# Nanobody mutations at the surface of a Ruminococcus DUF6075 protein

This site on a DUF6075 family protein from Ruminococcus mixes aliphatic and aromatic side chains with charged residues and exposed loop backbone. A binder has to fit the nonpolar surfaces while making up for the water it strips from polar groups.

The target sequence is KMEIIFDSKRHEELFHKLIKKCKRVRADTISVMYLLALACYDEAQASQMFNFESNCICPENFNQPWQTSGSVRAIRLAFVLWNGYPTEEHQEKNNVYNIFGYSEWDKFFLQAIKLRFQI

The starting nanobody (VHH) is QLQLVESGGGLVQAGGSMRLSCAASGSGDVIMDGWHRQAPGKQRELVAAIFSRVTDYDDSVKGRFTISRDNTKNTVYLQMNSLKVEDTAVYYCARIVLGFGRVKDYWGQGTQVTVSS

Co-folded model of the target and the binder:
Amino acid sequence: KMEIIFDSKRHEELFHKLIKKCKRVRADTISVMYLLALACYDEAQASQMFNFESNCICPENFNQPWQTSGSVRAIRLAFVLWNGYPTEEHQEKNNVYNIFGYSEWDKFFLQAIKLRFQI
Amino acid sequence: QLQLVESGGGLVQAGGSMRLSCAASGSGDVIMDGWHRQAPGKQRELVAAIFSRVTDYDDSVKGRFTISRDNTKNTVYLQMNSLKVEDTAVYYCARIVLGFGRVKDYWGQGTQVTVSS
């Protein structure tokens, strides 16, 4: 298993905090918590996007004031990696190609994919 | 559904070059393409990955191997230069796709690369 890269100490600390909230830790959980920890400032923001009690994503909570185009891309990838959640809402495709290639976070997006597929 | 077929492997002298090809058939939104290798008695390891415009390489091949994709041929390549005996392995291509609300990985059959001294 490869060494996990993190954007910052804050990203790493939040990731571990979110993992501790999970009832069950699997590749899908790990990849989602990694991306939520990247996109969210704290546990409260992450809990808006993932319900730890019901173990499910919360796409209804997009469009919050704290969310940026970058954080939304990371959260959308998390939802795709969780269960293939559809990302399209308009004629412009919201496929995974539109998530990558546009930010310094692309290497963390690759890290998340590696975690999801244990590669 | 989706099939991946590797080609281009074989025997090559150390210091030589070789290009592997992975032709994909089928559809789906591609999340990532990758090349993996498995040497005898060792675990399979990711060698190179490409997603969108981003590539990543195992440290052991950085500067020597290049992954690329030709979207018109739906084919992924691994250009291997300055080959070493340690690069001897079966090389597998893999593709991760999103289709019909699922994320799934697909693997080719593998192609042998043997580097002789």

Structures and effects on binding alike are computed by prediction, not measured. Numbering is sequential along each chain and follows no antibody scheme. Every mutation is in the binder, and each mutant is compared with its parent, the best design up to that point.

## I96L

Binder Ile96, in CDR3, rests against target Phe117. Once I96L is introduced, the predicted interaction weakens sharply. The mutant cannot be placed reliably on the target, so no contacts explain the loss. Leucine is equally large and similarly hydrophobic, which suggests that the position of the branch matters.

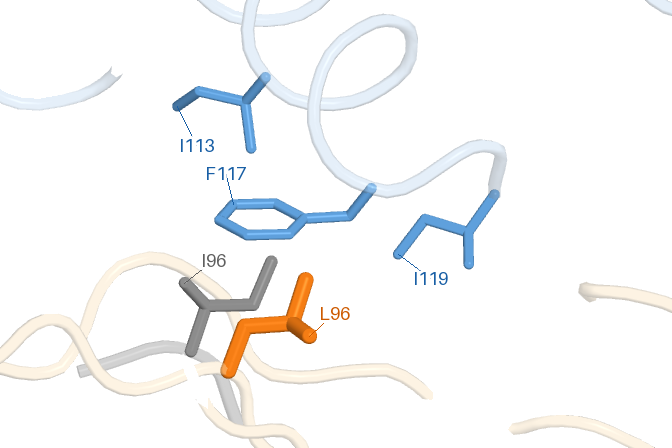
I96L, with the old side chain gray, the new one orange, and target Ile113, Phe117 and Ile119 blue. Only one of the repeated predictions is pictured each time, with dashes for its possible hydrogen bonds; the text counts only contacts that most of the models share.

## F51L

In CDR2, binder Phe51 touches target Phe100, Asp106 and Leu110. After F51L, the binder shows a predicted gain in affinity and becomes the parent. Leu51 keeps the two hydrophobic partners and leaves the aspartate. A smaller aliphatic group may fit this patch more easily than a rigid ring.

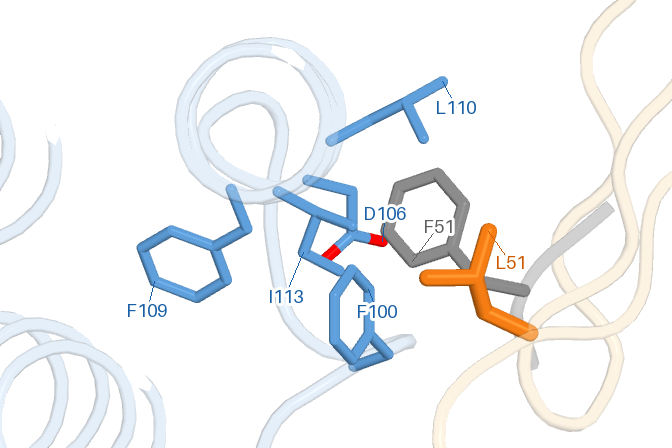
F51L beside target Phe100, Asp106 and Leu110.

## I96L/V103L/D105I

Binder Ile96, Val103 and Asp105, all in CDR3, meet target Phe117, and Val103 also reaches target Val80 and Leu81. The triple mutant is modelled as neither stronger nor weaker than the parent, which stays. The pose shifts, these contacts persist, and Leu96 adds target Ile113. Since I96L was costly alone, another mutation may be compensating.

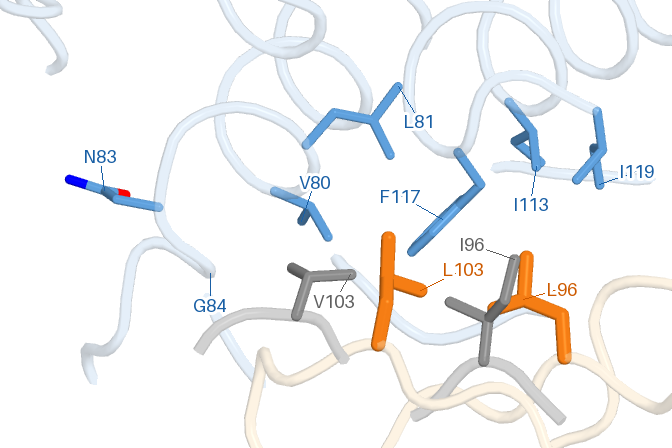
V103L and I96L near target Val80, Leu81, Ile113 and Phe117.

## D105L

Binder Asp105 puts a charged side chain beside target Phe117. With D105L alone, the computed interaction strengthens, and the mutation is carried forward. Leu105 touches the same ring. The likely benefit is that leucine covers it without the cost of dehydrating a carboxylate.

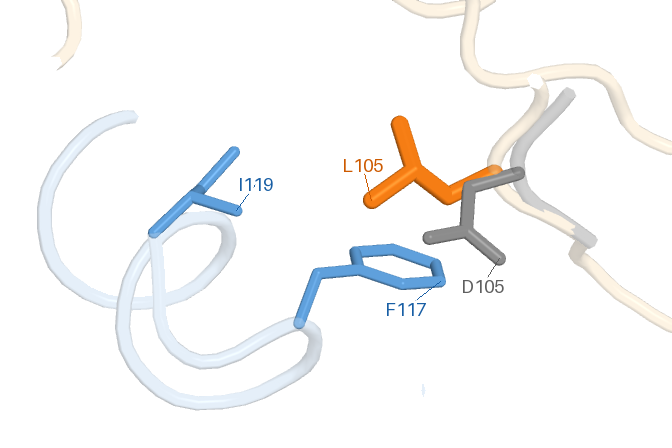
D105L beside target Phe117 and Ile119.

## V103L/K104P

Binder Val103 sits among target Val80, Leu81 and Phe117, while its neighbour Lys104 only grazes that ring. After V103L/K104P, the binder is expected to lose affinity, and the parent is retained. Leu103 keeps all three partners, Pro104 makes no lasting contact, and binder Trp107 leaves target Ile119. Proline may strain the end of CDR3, though its effect is not isolated.

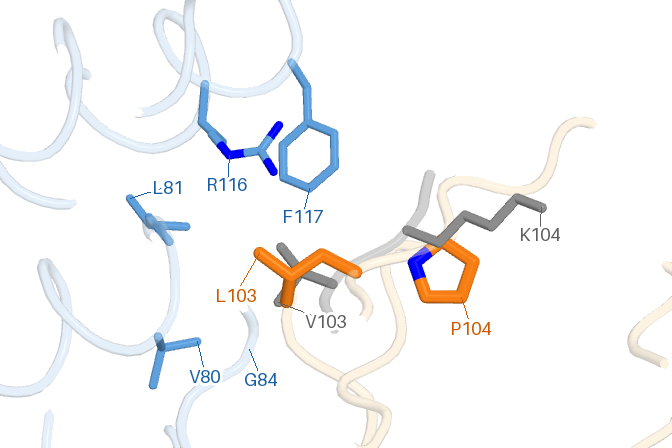
V103L/K104P with target Val80, Leu81 and Phe117.

## S52Y/L105F

Binder Ser52, in CDR2, lies against target Val96 and Tyr97, and Leu105 against target Phe117. The S52Y/L105F mutant is predicted to be much the weaker binder. Both new rings keep the old partners, and Phe105 reaches target Ile119 as binder Trp107 loses it. Either ring could cause crowding, but the contacts do not account for so large a drop.

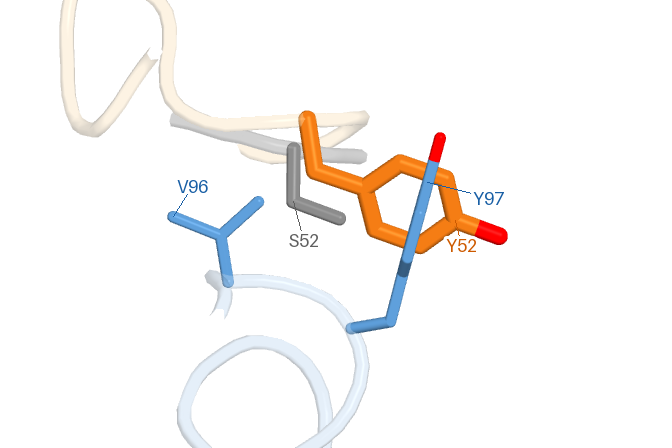
S52Y beside target Val96 and Tyr97.

## M32R

In CDR1, binder Met32 leans on target Ile113. Once M32R is introduced, the modelled interaction weakens greatly, and no dependable pose emerges. A plausible cause is the penalty for burying arginine's charge against a nonpolar part of the helix.

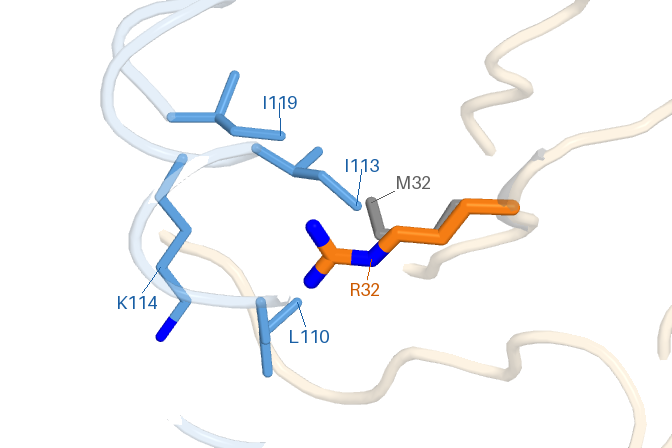
M32R laid onto the parent's pose, near target Leu110, Ile113 and Lys114.

## I31L/I96L

Binder Ile31, in CDR1, contacts target Val96, while binder Ile96 contacts target Phe117. After both become leucine, predicted affinity falls below the parent's. The pose shifts, with Leu31 moving to target Phe100 and Leu96 adding target Ile113. Its earlier result makes I96L the suspect, although this pair cannot settle the matter.

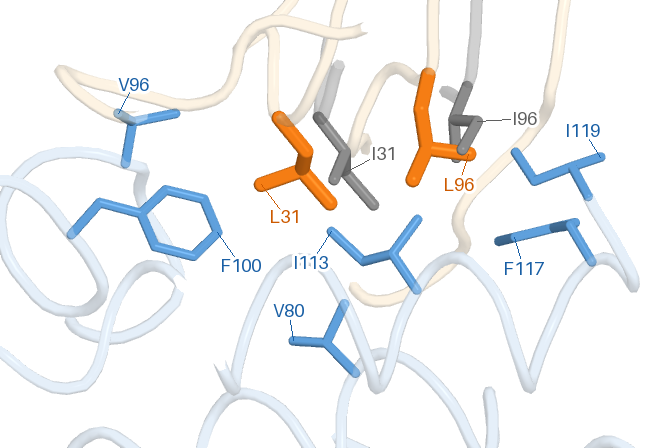
I31L/I96L among target Val96, Phe100, Ile113 and Phe117.

## M32L/L98K/G101E

Binder Met32 touches target Ile113. In CDR3, Leu98 meets target Gly84, and Gly101 brushes target Asn83 and Gly84. The triple mutant is computed to bind about as well as the parent and is not kept. Leu32 adds target Leu110, while Lys98 reaches target Val80 and hydrogen-bonds to the Gly84 backbone. Glu101 only skims Asn83. The new contacts may be offset by losses elsewhere or by the cost of desolvating the charges.

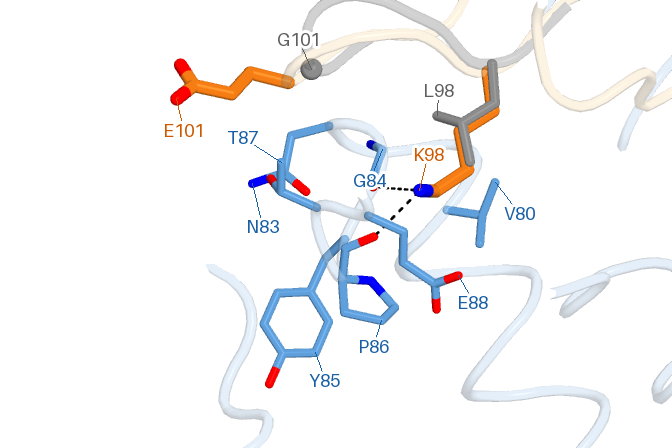
L98K and G101E near target Val80, Asn83 and Gly84.

## L51E/R53Y/L105S

Binder Leu51 and Arg53, in CDR2, touch target Phe100 and Tyr97 respectively, and Leu105 covers target Phe117. With L51E/R53Y/L105S, the predicted interaction weakens severely, leaving the pose uncertain. Replacing two leucines with polar residues probably removes nonpolar cover from both phenylalanines, but no single mutation can be blamed.

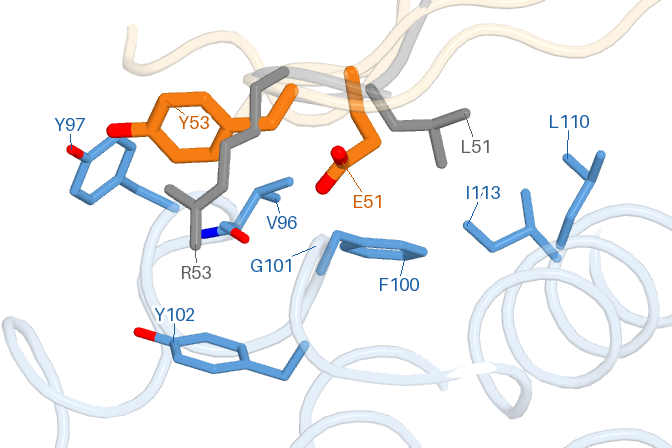
L51E and R53Y laid onto the parent's pose, near target Tyr97, Phe100 and Leu110.

## V103F

Binder Val103 occupies the space between target Val80, Leu81 and Phe117. After V103F, the binder shows a loss in computed affinity. Phe103 has the same partners, but the pose shifts, and binder Val54 and Leu98 part from target Phe100 and Gly84. The ring may be too bulky here, and a salt bridge gained between binder Asp56 and target Lys114 apparently does not make up for it.

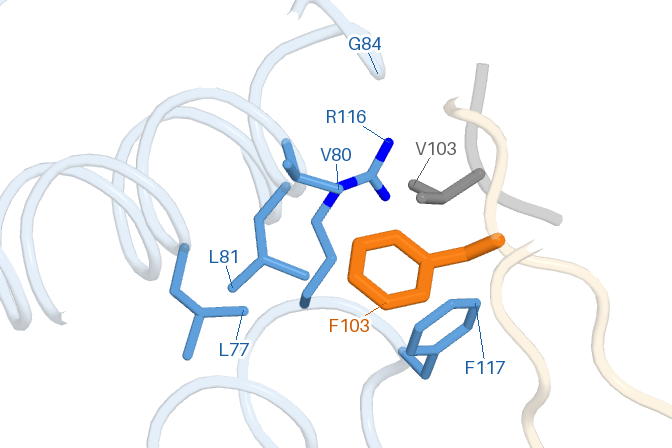
V103F among target Val80, Leu81 and Phe117.

## I31L

Binder Ile31, which touches target Val96, now changes alone. The I31L mutant is predicted to be neither stronger nor weaker, so the parent stays. Leu31 again moves to target Phe100 in a shifted pose. This tolerance points to I96L as the liability in I31L/I96L.

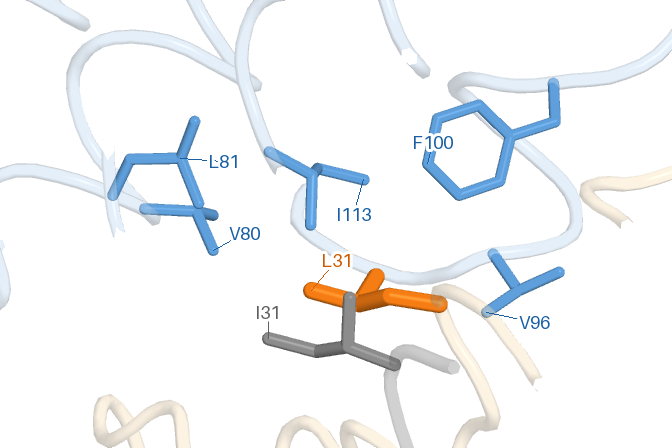
I31L near target Val96, Phe100 and Ile113.

## I31L/R102Q/V103Q

Here I31L, beside target Val96, joins two CDR3 mutations. Binder Arg102 makes glancing contact with target Asn83 and Gly84, and Val103 meets target Val80, Leu81 and Phe117. Once all three are introduced, the modelled interaction strengthens, giving a new parent.

Leu31 touches target Phe100 and Ile113, while Gln102 has no stable partner. Gln103 hydrogen-bonds to the backbone of target Val80 and lies against Asn83, Gly84 and Phe117. Binder Gly101 also gains a backbone-to-backbone hydrogen bond with target Asn83. As I31L alone was neutral, the gain probably involves the CDR3 changes, perhaps by satisfying exposed target backbone.

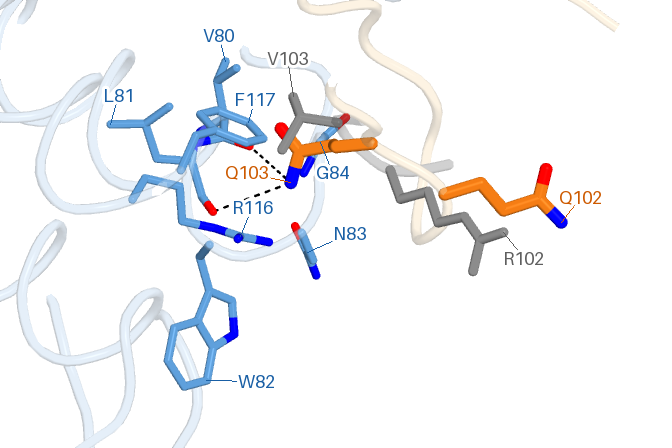
R102Q and V103Q near target Val80, Asn83, Gly84 and Phe117.

## L51M/Q103V

Binder Leu51 rests on target Phe100 and Leu110, and Gln103 holds its hydrogen bond to target Val80. After L51M/Q103V, the binder gains predicted affinity, and both mutations are kept. Met51 retains both partners, and the restored Val103 meets target Leu81 and Phe117. The backbone bond to target Asn83 passes from binder Gly101 to Gln102, and Leu31 reaches target Leu77.

Flexible methionine may fit its patch better, or valine may suit its nonpolar neighbours, and the two effects are not separated. The Gln103 hydrogen bond appears dispensable.

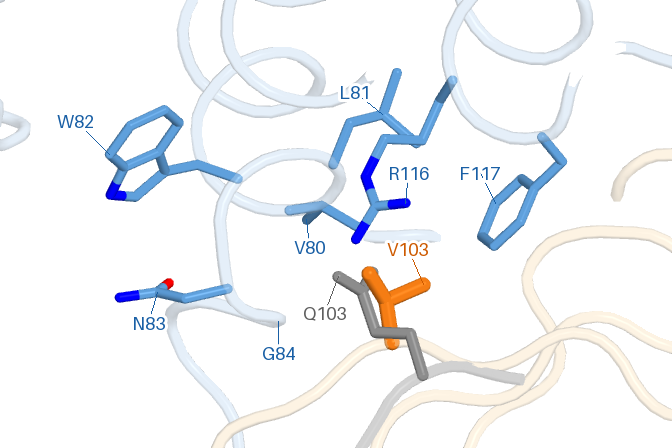
Q103V beside target Val80, Leu81 and Phe117.

## F100R

The binder's own Phe100, in CDR3, has no consistent contact with the target. With F100R, the predicted interaction is essentially unaltered, and the parent is retained. Arg100 finds no steady partner either, so this position probably faces solvent.

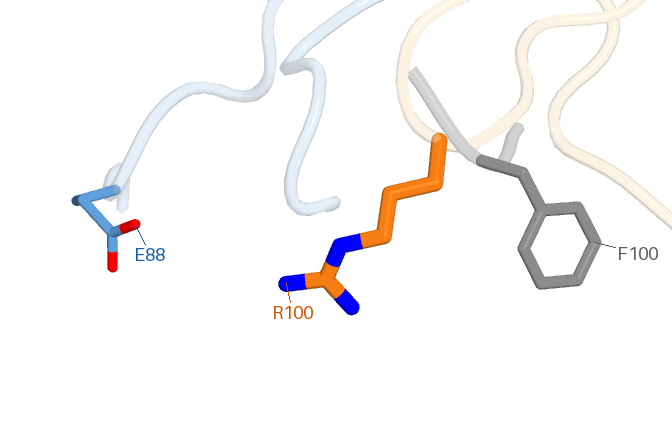
F100R in the binder, with target Glu88.

## I96W/F100H

Binder Ile96 sits against target Phe117, while binder Phe100 stays clear of the interface. After I96W/F100H, expected affinity drops far below the parent's. Trp96 spans target Ile113, Phe117 and Ile119, but the pose shifts and binder Leu31 loses target Leu77 and Val96. His100 remains unengaged. Since that position tolerated arginine, tryptophan's bulk is the likelier cause.

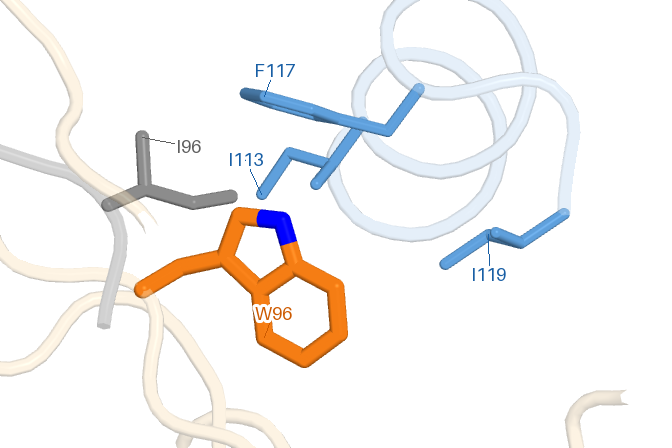
I96W against target Ile113, Phe117 and Ile119.

## I96L with Leu31, Met51, Gln102 and Leu105

Binder Ile96 still contacts target Phe117 in this parent. The I96L mutant built from it is predicted to be the weaker binder. Leu96 adds target Ile113, while binder Leu31 loses target Leu77 and Val96. Isoleucine's shape may let CDR1 and CDR3 seat together more comfortably.

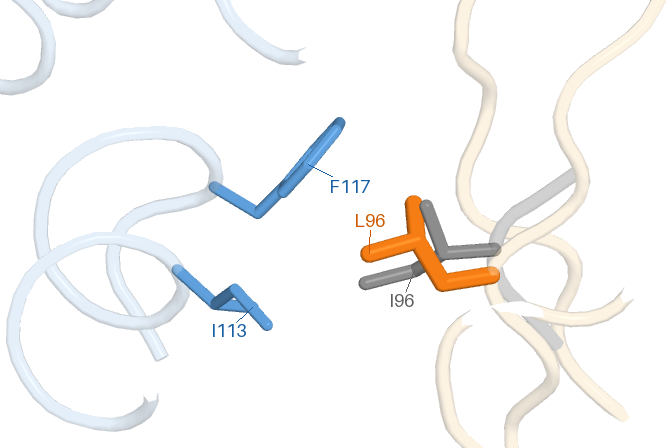
I96L beside target Ile113 and Phe117.

## What the predictions favor

The best design overall comes from the L51M/Q103V step and differs from the start by I31L/F51M/R102Q/D105L. It is predicted to bind far better than the start, with a confidently modelled interface.

Its sequence is QLQLVESGGGLVQAGGSMRLSCAASGSGDVLMDGWHRQAPGKQRELVAAIMSRVTDYDDSVKGRFTISRDNTKNTVYLQMNSLKVEDTAVYYCARIVLGFGQVKLYWGQGTQVTVSS

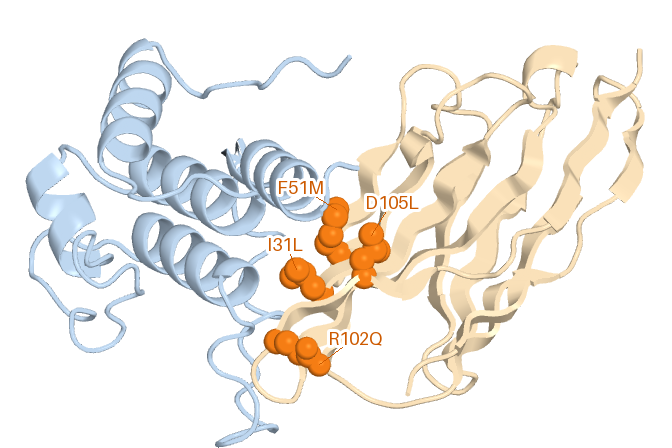
The final complex, with the target pale blue, the binder pale orange and side chains that differ from the start as orange spheres.

The predictions favor medium-sized nonpolar side chains across this site. Binder Ile96, Val103 and Leu105 surround target Phe117, with isoleucine preferred to leucine at 96 and leucine to aspartate at 105. Binder Leu31 and Met32 cover target Ile113, and leucine or methionine at 51 suits target Phe100 and Leu110. A backbone hydrogen bond from CDR3 to target Asn83 accompanies the best designs, while binder position 100 accepts either a ring or a positive charge.

The predictions argue against arginine at binder position 32 and phenylalanine at 103. On the less direct evidence of combined mutations, they also disfavor large rings at 52, 96 or 105 and polar replacements at 51 or 105. Extra contacts are a poor guide, because a side chain that reaches more of the target can unseat its neighbours.